# An antibody Fv against the GST C-terminal domain of elongation factor 1-gamma

The target was the GST C-terminal domain of human elongation factor 1-gamma. Its site was a largely hydrophobic surface formed by several helices and adjoining loops.

Target sequence: TPEAAAQVVQWVSFADSDIVPPASTWVFPTLGIMHHNKQATENAKEEVRRILGLLDAYLKTRTFLVGERVTLADITVVCTLLWLYKQVLEPSFRQAFPNTNRWFLTCINQPQFRAVLGEVKLCEKMAQF

Starting Fv: VH: QVQLQQSGPRLVRPSQTLSLTCAISGDSISKRKRYWNWIRQSPSRGLEWLGYTLTGTSWDNDYAVSVKSRITVNPDTSRNQFTLQLNSVTPEDTALYYCARTGGNAELGYWGQGTLVTVSS VL: QSALTQPASVSGSPGQSITISCTGTSSDFGGSNFVSWYQQHPDKAPKVLLYYANKRASGVSSRFSGSKSGNTASLTISGLQAEDQADYHCSSLTILLRFVFGGGTKLTVL

The two are predicted to dock like this:
């Protein structure tokens, strides 16, 4: 519907504007593709915590981000969170966000995700700089 | 002075496995924060990224979707090198193959000399 | 993975400026400016010119500059010289942190 299409656009925009900056700031230095700045990293961690909490509350009563099926919203947000889940969100950090974790795991185990991503191994120990 | 020196056969028959080696000097395959890549170049497809490996990190090897079912890239820490294996080759795999390392800003800053591999019977 | 789109060829006379475009999807660019440009002379490996869309690699002339707007990146070569005749490639990291390349652009200096 027009309303569902608008929600999808909002989530895609949210991923670009709100998730990518702190996720990249935290993760990319651990991969050697961005300079590490300690204060910027700490600020990014707190922003990621806020974002995961927002998603967690939103997903408490929902299976997917828009409607009852996977949409571009889920695909885009999962892809931007993938860096975090693979590299820095160790169990002690991510345990605070059970609904976000459930949703993420649900998405990456869908056939269309597995065809592109393969098997995704979640971070066991936060990556070093 | 980081240098990448390639070796491997120049002729491979269809259905066989293409194996290439990239030897590293002036750097170490075991250090973190470096992507060790294989790229190929042909007149019809231009430059085509095939895959990479990293060591000392939990980030997995990754490969281009087009070759993912047939490719393996492995580090060899004892010999300070990394390898490409591409299974079940066809004439469409004929190309000039390069190894390359990232330079620290996601750019491919260091390249091997290239190995022209022909796949034909 | 889709390749980034570049013009197949461009030409210019010595002293002129030319621009080479590189267009992809937002996922091809990963929501970032991880665009790199490479110069490749015949029988040579590519050599990095720019990274992060507009930053020059060490030793690269200020005649080479770059930009990105939306999903199109551009390489501009000012003061064109004969030795600039080469192939030019763009690349990026996708949202999955996989590398992609453009199809390449052959620059002819007339």
């Amino acid at each position: 519907t027009p309303e569902a299409a608008a929600q999808v656009v909002q989530w895609v925009s949210f991923a670009d504007s709100d998730i990518v900056p702190p996720a990249s700031t935290w993760v990319f230095p651990t991969l050697g593709i961005m300079h590490h700045n300690k204060q910027a990293t700490e600020n990014a961690k707190e922003e990621v915590r806020r974002i995961l909490g927002l998603l967690d509350a939103y997903l408490k009563t929902r299976t997917f981000l828009v409607g009852e099926r996977v949409t571009l919203a889920d695909i885009t947000v999962v892809c931007t969170l993938l860096w975090l889940y693979k590299q820095v969100l160790e169990p002690s950090f991510r345990q605070a966000f059970p609904n976000t974790n459930r949703w993420f795991l649900t998405c990456i185990n869908q056939p269309q995700f597995r065809a592109v991503l393969g098997e995704v191994k979640l971070c066991e120990k936060m990556a070093q700089f | 002075q980081v240098q990448l020196q390639q070796s491997g056969p120049r002729l491979v028959r269809p259905s066989q496995t293409l194996s290439l080696t990239c030897a590293i000097s002036g750097d170490s395959i075991s250090k973190r924060k470096r992507y060790w890549n294989w790229i190929r170049q042909s007149p019809s497809r231009g430059l085509e990224w095939l895959g990479y490996t990293l060591t000392g990190t939990s980030w997995d090897n990754d490969y281009a979707v087009s070759v993912k079912s047939r490719i393996t890239v492995n580090p060899d820490t004892s010999r300070n090198q990394f390898t490409l294996q591409l299974n079940s080759v066809t004439p469409e795999d004929t190309a000039l193959y390069y190894c390359a390392r990232t330079g620290g800003n996601a750019e491919l800053g260091y390249w091997g000399q290239g190995t022209l591999v022909t796949v034909s019977s | 993975q889709s390749a980034l789109t570049q013009p197949a060829s461009v030409s210019g006379s010595p002293g002129q400026s030319i621009t080479i475009s590189c267009t992809g999807t937002s996922s091809d660019f990963g929501g970032s400016n991880f665009v790199s440009w490479y110069q490749q002379h015949p029988d040579k490996a590519p050599k990095v010119l720019l990274y992060y869309a507009n930053k020059r690699a060490s030793g690269v002339s200020s005649r080479f500059s770059g930009s990105k707007s939306g999903n199109t990146a551009s390489l501009t070569i000012s003061g064109l010289q004969a030795e600039d005749q080469a192939d030019y490639h763009c690349s990026s990291l996708t949202i999955l942190l996989r590398f992609v390349f453009g199809g390449g652009t052959k620059l002819t200096v007339l």

All structures and outcomes here were computed, so the rankings reflect predictions about the interface and not affinity measurements. Residues are numbered sequentially along each chain, without an antibody numbering scheme.

In the starting model, light-chain Ile95, Leu96 and Leu97 covered target Phe28, Leu31, Cys79, Leu82, Trp83 and Leu117. Both antibody chains gathered around the target loop bearing Ile33.

## CDR-H2 and the light-chain loops

The first variant, with leucine in place of heavy-chain Ser58 and phenylalanine in place of light-chain Gly30, ranked better than the start. Neither original residue had made a lasting contact. The leucine now lay against target Trp83, and the phenylalanine against target Asp16, Val20, Thr76 and Thr80. Extra buried nonpolar surface may have helped, and both substitutions entered the parent sequence, the best design so far.

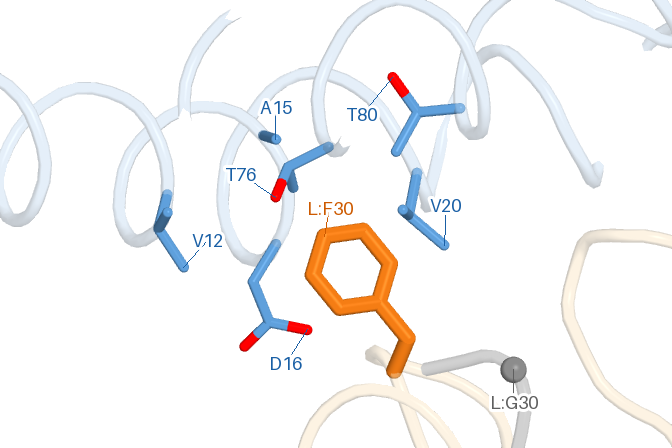
Phenylalanine (orange) in place of light-chain Gly30 (gray), with target residues including Asp16, Val20, Thr76 and Thr80 in blue. Here and below, any dashes link polar atoms that lie close in one sampled model; the text goes by what most predictions agree on, which may be fewer bonds.

Glutamate in place of light-chain Lys55 left predicted affinity about the same and was not kept. Neither side chain engaged the target, which probably explains why reversing the charge mattered so little.

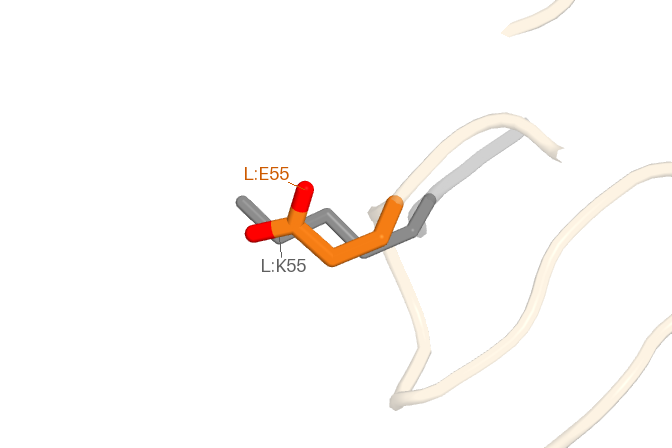
Glutamate in place of light-chain Lys55, with no target residue near enough to show.

With methionine in place of heavy-chain Leu54, phenylalanine in place of light-chain Leu93 and leucine in place of light-chain Arg98, predicted affinity fell. The first two kept their respective neighbours, target Leu31 and Ile33. The arginine, however, had hydrogen-bonded to the backbone of target Val116, which a leucine side chain cannot do. The parent's salt bridge from heavy-chain Asp60 to target Lys86 also disappeared, and either loss could have contributed.

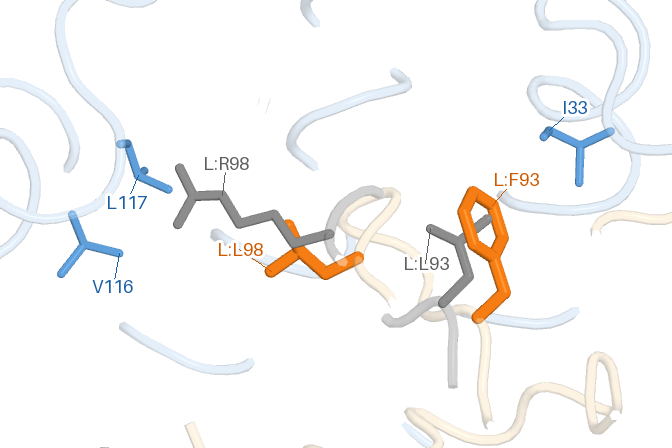
Phenylalanine in place of light-chain Leu93 and leucine in place of light-chain Arg98, with target Ile33, Val116 and Leu117.

Restoring glycine in place of light-chain Phe30 made little difference to the ranking, and the parent kept its phenylalanine. The ring's contacts seemed dispensable, pointing to heavy-chain Leu58 as the source of the earlier gain. The mechanism was unclear, because here that leucine left target Trp83 while heavy-chain Trp59 settled against it.

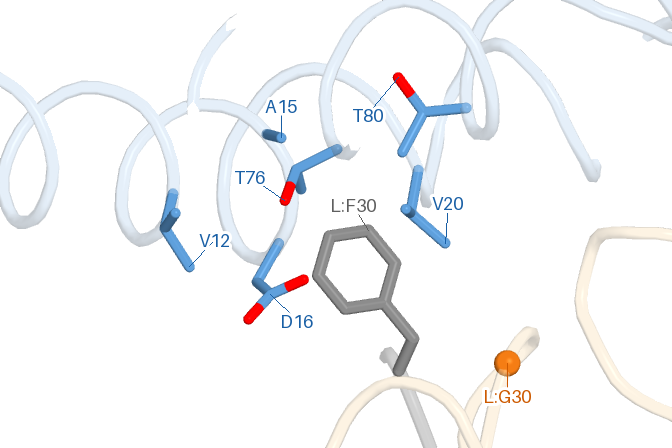
Glycine in place of light-chain Phe30, with target Asp16, Val20, Thr76 and Thr80.

## The target's Ile33 loop and neighbouring helices

The variant with isoleucine in place of heavy-chain Asn105 was expected to be a weaker binder. Asparagine had only grazed target Ile33, and isoleucine merely brushed target Ile33 and His35. The added hydrophobic surface apparently found nowhere to bury itself.

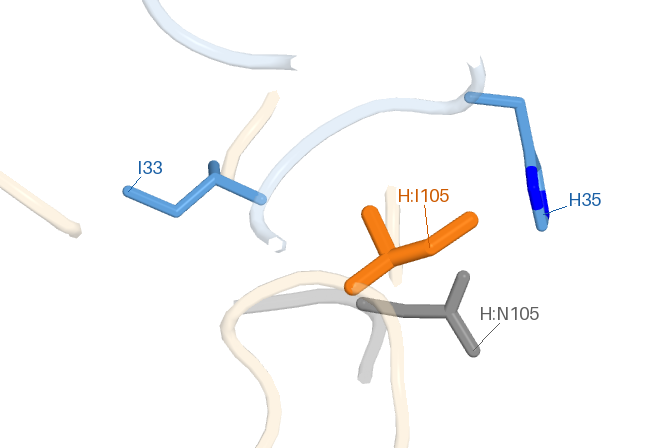
Isoleucine in place of heavy-chain Asn105, near target Ile33 and His35.

Leucine in place of heavy-chain Tyr35, together with tryptophan in place of light-chain Leu96, ranked slightly worse. The new leucine still met target Ile33 but lacked the tyrosine's hydrogen bond to the backbone of target Leu31. The tryptophan retained target Cys79 while losing target Leu82, Leu117 and a backbone hydrogen bond to Trp83, suggesting that a broad indole fitted this patch poorly.

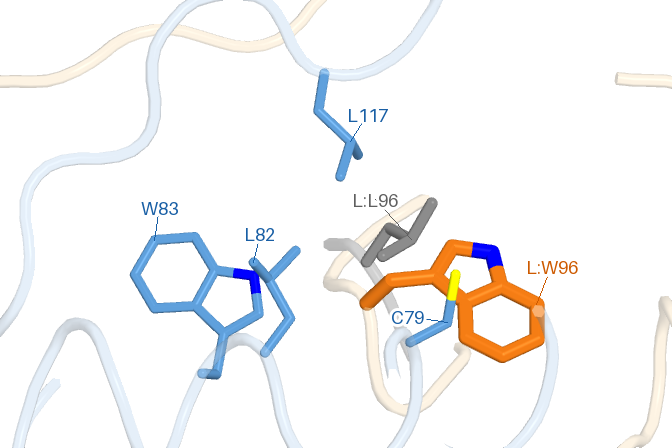
Tryptophan in place of light-chain Leu96, with target Cys79, Leu82, Trp83 and Leu117.

A variant combining glutamine in place of heavy-chain Lys33, serine in place of light-chain Tyr52 and phenylalanine in place of light-chain Ile95 ranked about level with the parent and was set aside. Glutamine preserved the lysine's contacts along target Pro29 to Gly32. Serine lost the hydrogen bond to the backbone of target Ile33, while phenylalanine traded target Cys79 for Ser24 and Thr80. Gains and losses may have cancelled.

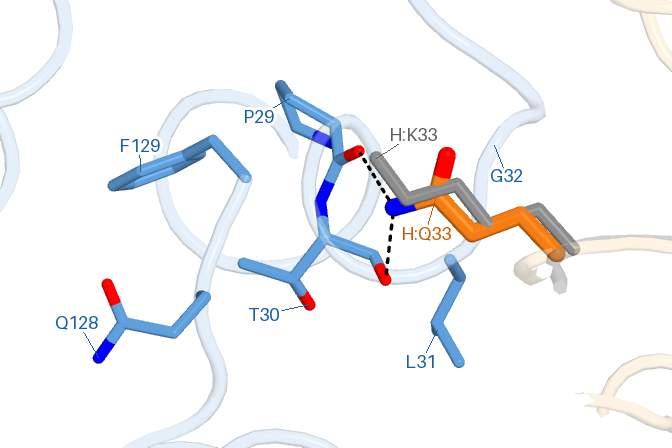
Glutamine in place of heavy-chain Lys33, with target Pro29 to Gly32, Gln128 and Phe129.

Predicted affinity fell with serine in place of heavy-chain Ala106 and glycine in place of light-chain Phe30. Serine, like alanine, only skimmed target Ile33. The ring's packing was gone, as were the backbone hydrogen bond from light-chain Gly31 to target Asp16 and the salt bridge to target Lys86. Although glycine alone had been tolerated, this pairing could not show how serine would behave alone.

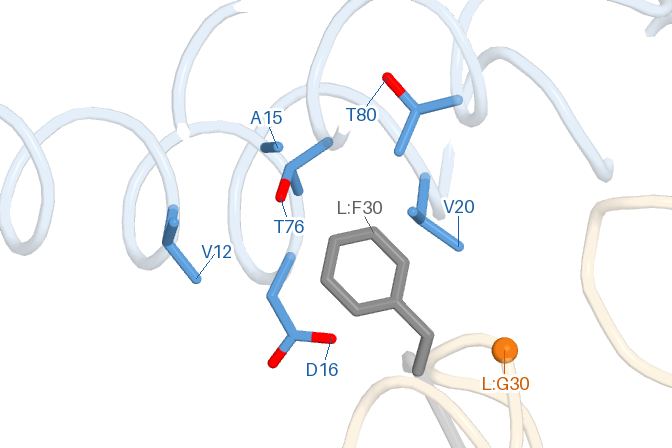
Glycine in place of light-chain Phe30, beside target Val12, Asp16, Val20 and Thr80.

Asparagine in place of heavy-chain Lys33 and glutamine in place of light-chain Gly31 together ranked worse. The shorter asparagine hydrogen-bonded to the backbones of target Thr30 and Gln128 but gave up target Pro29 and Gly32. Glutamine lost the glycine's backbone bond to target Asp16 and made only glancing contacts in return. Either substitution could have been responsible.

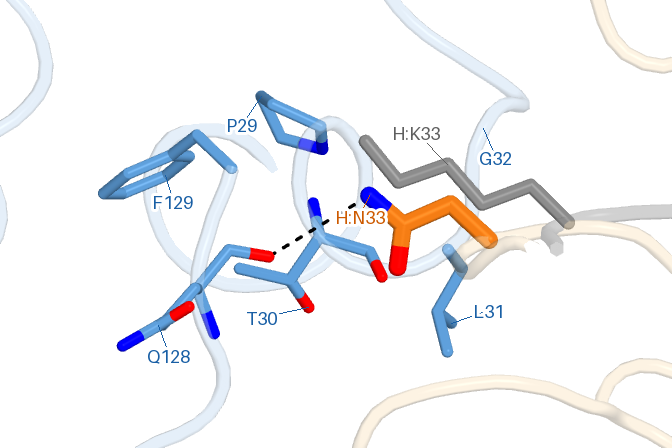
Asparagine in place of heavy-chain Lys33, with target Pro29 to Gly32 and Gln128.

Threonine in place of heavy-chain Arg32, with phenylalanine in place of light-chain Leu97, was expected to give a weaker binder. Threonine lost the arginine's faint contact with target Gln128 and Phe129. Phenylalanine met target Phe28, Leu31 and Trp83 just as leucine had, but its bulk may have disturbed its neighbours, since heavy-chain Tyr35 lost its bond to target Leu31 and heavy-chain Leu58 left target Trp83.

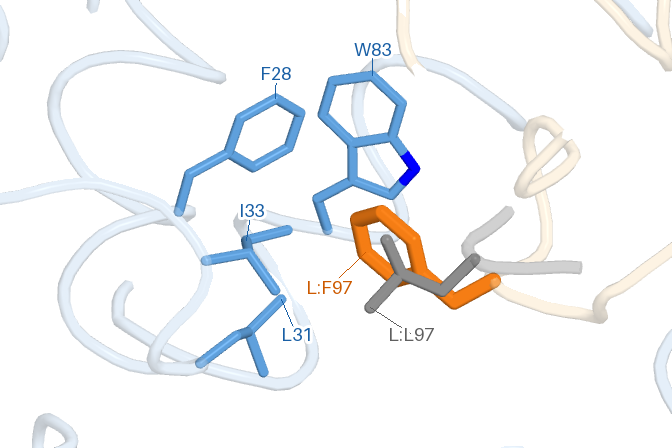
Phenylalanine in place of light-chain Leu97, among target Phe28, Leu31, Ile33 and Trp83.

## CDR-H1 and CDR-L1

With glycine in place of both heavy-chain Lys33 and light-chain Phe30, predicted affinity fell sharply. The lysine had lain along target Thr30, Leu31 and Gly32 and hydrogen-bonded to the backbone of target Pro29, and glycine did neither. The ring's packing vanished too, but because that loss alone had been tolerated, the missing lysine was the likelier cause, perhaps aggravated by the pairing.

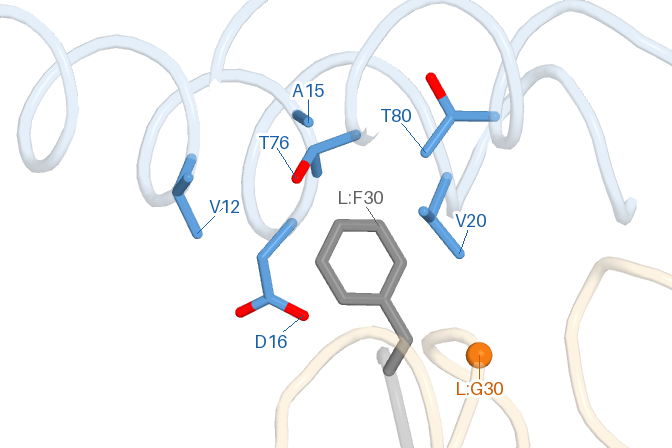
Glycine in place of light-chain Phe30, opposite target Asp16, Val20, Thr76 and Thr80.

Glutamate in place of heavy-chain Arg32, glycine in place of light-chain Phe30 and alanine in place of light-chain Gly31 left the ranking essentially unchanged, so the parent stood. The arginine had little contact to lose. Both light-chain positions used their backbones to hydrogen-bond with target Asp16, and the alanine touched target Ser17, suggesting that small residues could also serve this edge.

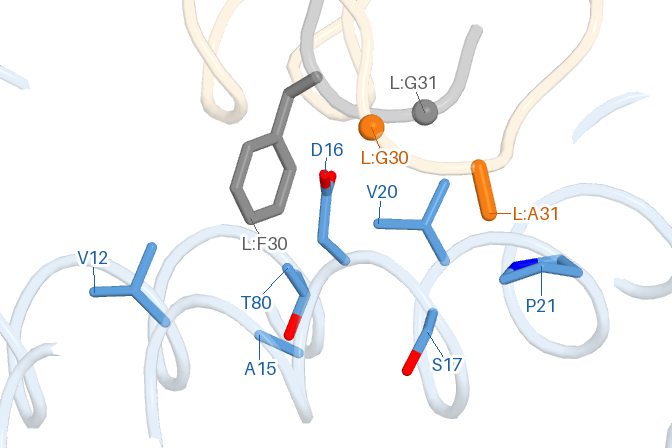
Glycine in place of light-chain Phe30 and alanine in place of light-chain Gly31, with target Asp16, Ser17 and Val20.

## The loops around target Leu31 and Ile33

Serine in place of heavy-chain Ala106, this time alone, raised predicted affinity and joined the parent sequence. Both residues only grazed target Ile33, and the sole new contact was between that isoleucine and light-chain Leu97, so the contacts offered little explanation. The same serine had ranked worse alongside light-chain Gly30, so its effect apparently depended on the rest of the sequence.

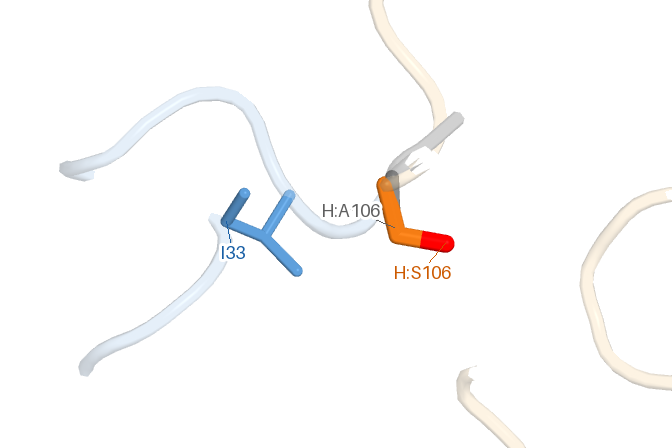
Serine in place of heavy-chain Ala106, near target Ile33.

A variant with glutamine in place of both heavy-chain Arg32 and Lys33, plus valine in place of light-chain Leu93, ranked far worse than this new parent. The heavy-chain pair lost hydrogen bonds to the backbones of target Gln128 and Pro29, though one formed to target Thr30. The shorter valine scarcely reached target Ile33, which also lost light-chain Phe34 and Tyr52. Glutamine at heavy-chain position 33 had been tolerated in another combination, so a looser hold on target Ile33 was a plausible contributor.

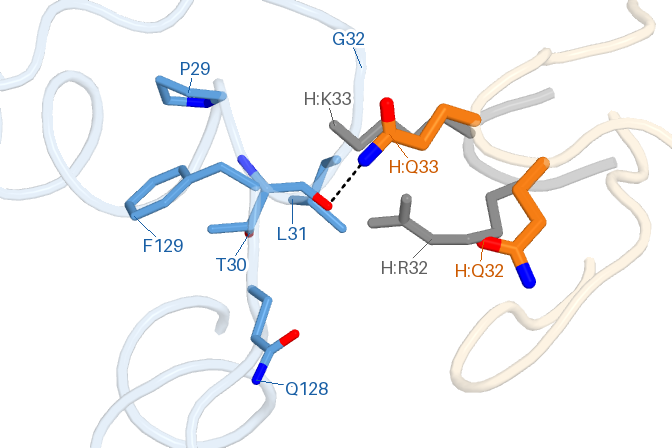
Glutamine in place of heavy-chain Arg32 and Lys33, with target Pro29 to Gly32, Gln128 and Phe129.

Leucine in place of heavy-chain Gly56 lowered predicted affinity. It reached target Leu31, which glycine had not, but heavy-chain Lys33 lost its bond to target Pro29, and heavy-chain Tyr35 and light-chain Phe34 came away from target Ile33. The new contact seemed to cost the fit around it.

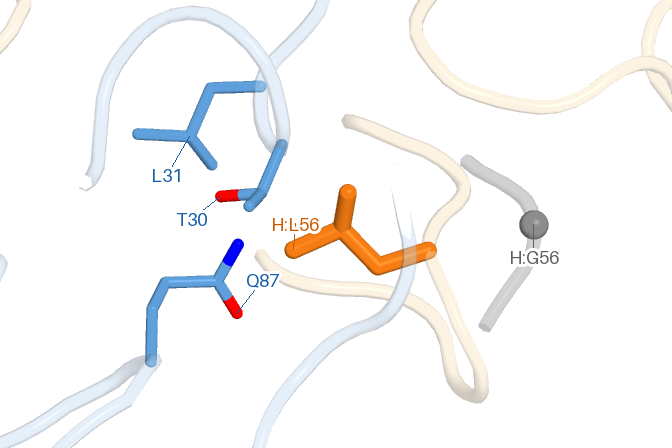
Leucine in place of heavy-chain Gly56, with target Thr30, Leu31 and Gln87.

With isoleucine in place of heavy-chain Tyr35, serine in place of light-chain Gly31 and glycine in place of light-chain Ser32, predicted affinity rose slightly, and all three were carried forward. Isoleucine kept target Ile33 but surrendered the tyrosine's packing and hydrogen bond at target Leu31. The light-chain pair lost the bond to target Asp16 and touched the target only lightly. Meanwhile, heavy-chain Leu54 settled on target Leu31 and Trp83, and heavy-chain Lys68 bonded to the backbone of target Val116. This redistribution may explain the small gain, which could not be assigned to one substitution.

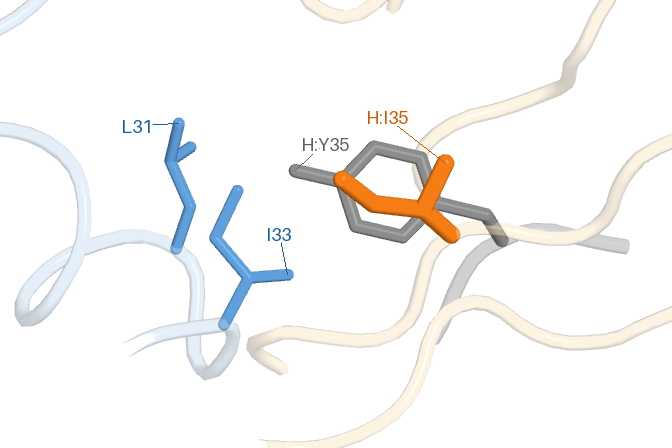
Isoleucine in place of heavy-chain Tyr35, with target Leu31 and Ile33.

Tryptophan in place of heavy-chain Tyr52 and valine in place of heavy-chain Ser106 ranked worse. In the current parent, the serine bonded to the backbone of target Ile33 through both its own backbone and its hydroxyl. Valine kept only the first bond, although it gained contact with target Phe28 and Met34. Tryptophan lost the tyrosine's light touch on target Trp83. The Fv also shifted on the site, and heavy-chain Lys33 left target Leu31 and Gly32, so the cause may not have been local.

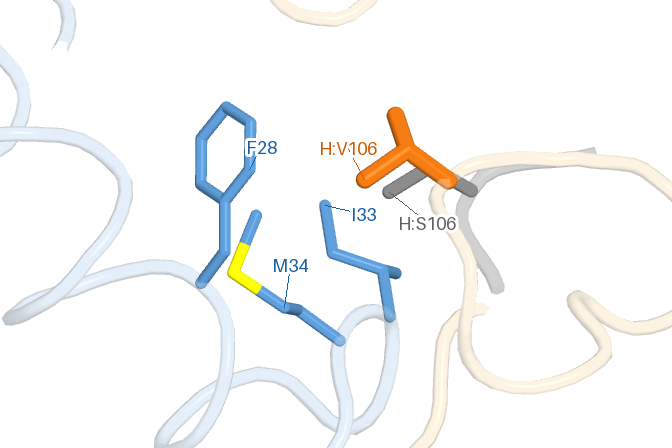
Valine in place of heavy-chain Ser106, with target Phe28, Ile33 and Met34.

## The interface as a whole

The best design carried heavy-chain Ile35, Leu58 and Ser106 with light-chain Phe30, Ser31 and Gly32. It ranked far better than the start, and its interface was predicted with confidence.

Final Fv: VH: QVQLQQSGPRLVRPSQTLSLTCAISGDSISKRKRIWNWIRQSPSRGLEWLGYTLTGTLWDNDYAVSVKSRITVNPDTSRNQFTLQLNSVTPEDTALYYCARTGGNSELGYWGQGTLVTVSS VL: QSALTQPASVSGSPGQSITISCTGTSSDFFSGNFVSWYQQHPDKAPKVLLYYANKRASGVSSRFSGSKSGNTASLTISGLQAEDQADYHCSSLTILLRFVFGGGTKLTVL

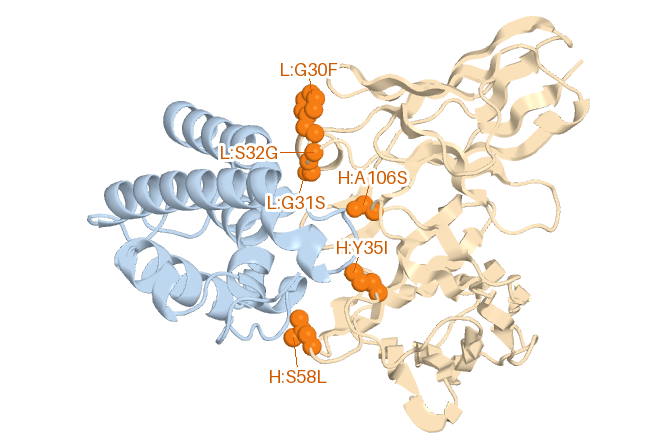
The whole final complex, with the target pale blue, the binder pale orange and side chains that differ from the start as orange spheres.

The predictions favored a hydrophobic centre, with light-chain Ile95, Leu96 and Leu97 spread over target Phe28, Leu31, Cys79, Leu82, Trp83 and Leu117, and heavy-chain Leu54 and Leu58 also meeting target Trp83. Along the target's Ile33 loop they favored a long polar side chain at heavy-chain position 33, a hydrophobic one at 35 and, with light-chain Phe30 present, a small hydrogen-bonding serine at 106. Polar contacts completed the final model, from heavy-chain Asp60 to target Lys86 and from heavy-chain Lys68 and light-chain Arg98 to the backbone of target Val116.

The clearest substitutions to avoid, by these predictions, were leucine at heavy-chain position 56 and isoleucine at 105, each tested alone. Evidence from combinations, and therefore less certain, also argued against cutting heavy-chain Lys33 down to asparagine or glycine, replacing light-chain Leu93 or Arg98, and putting aromatic rings in place of light-chain Leu96 or Leu97.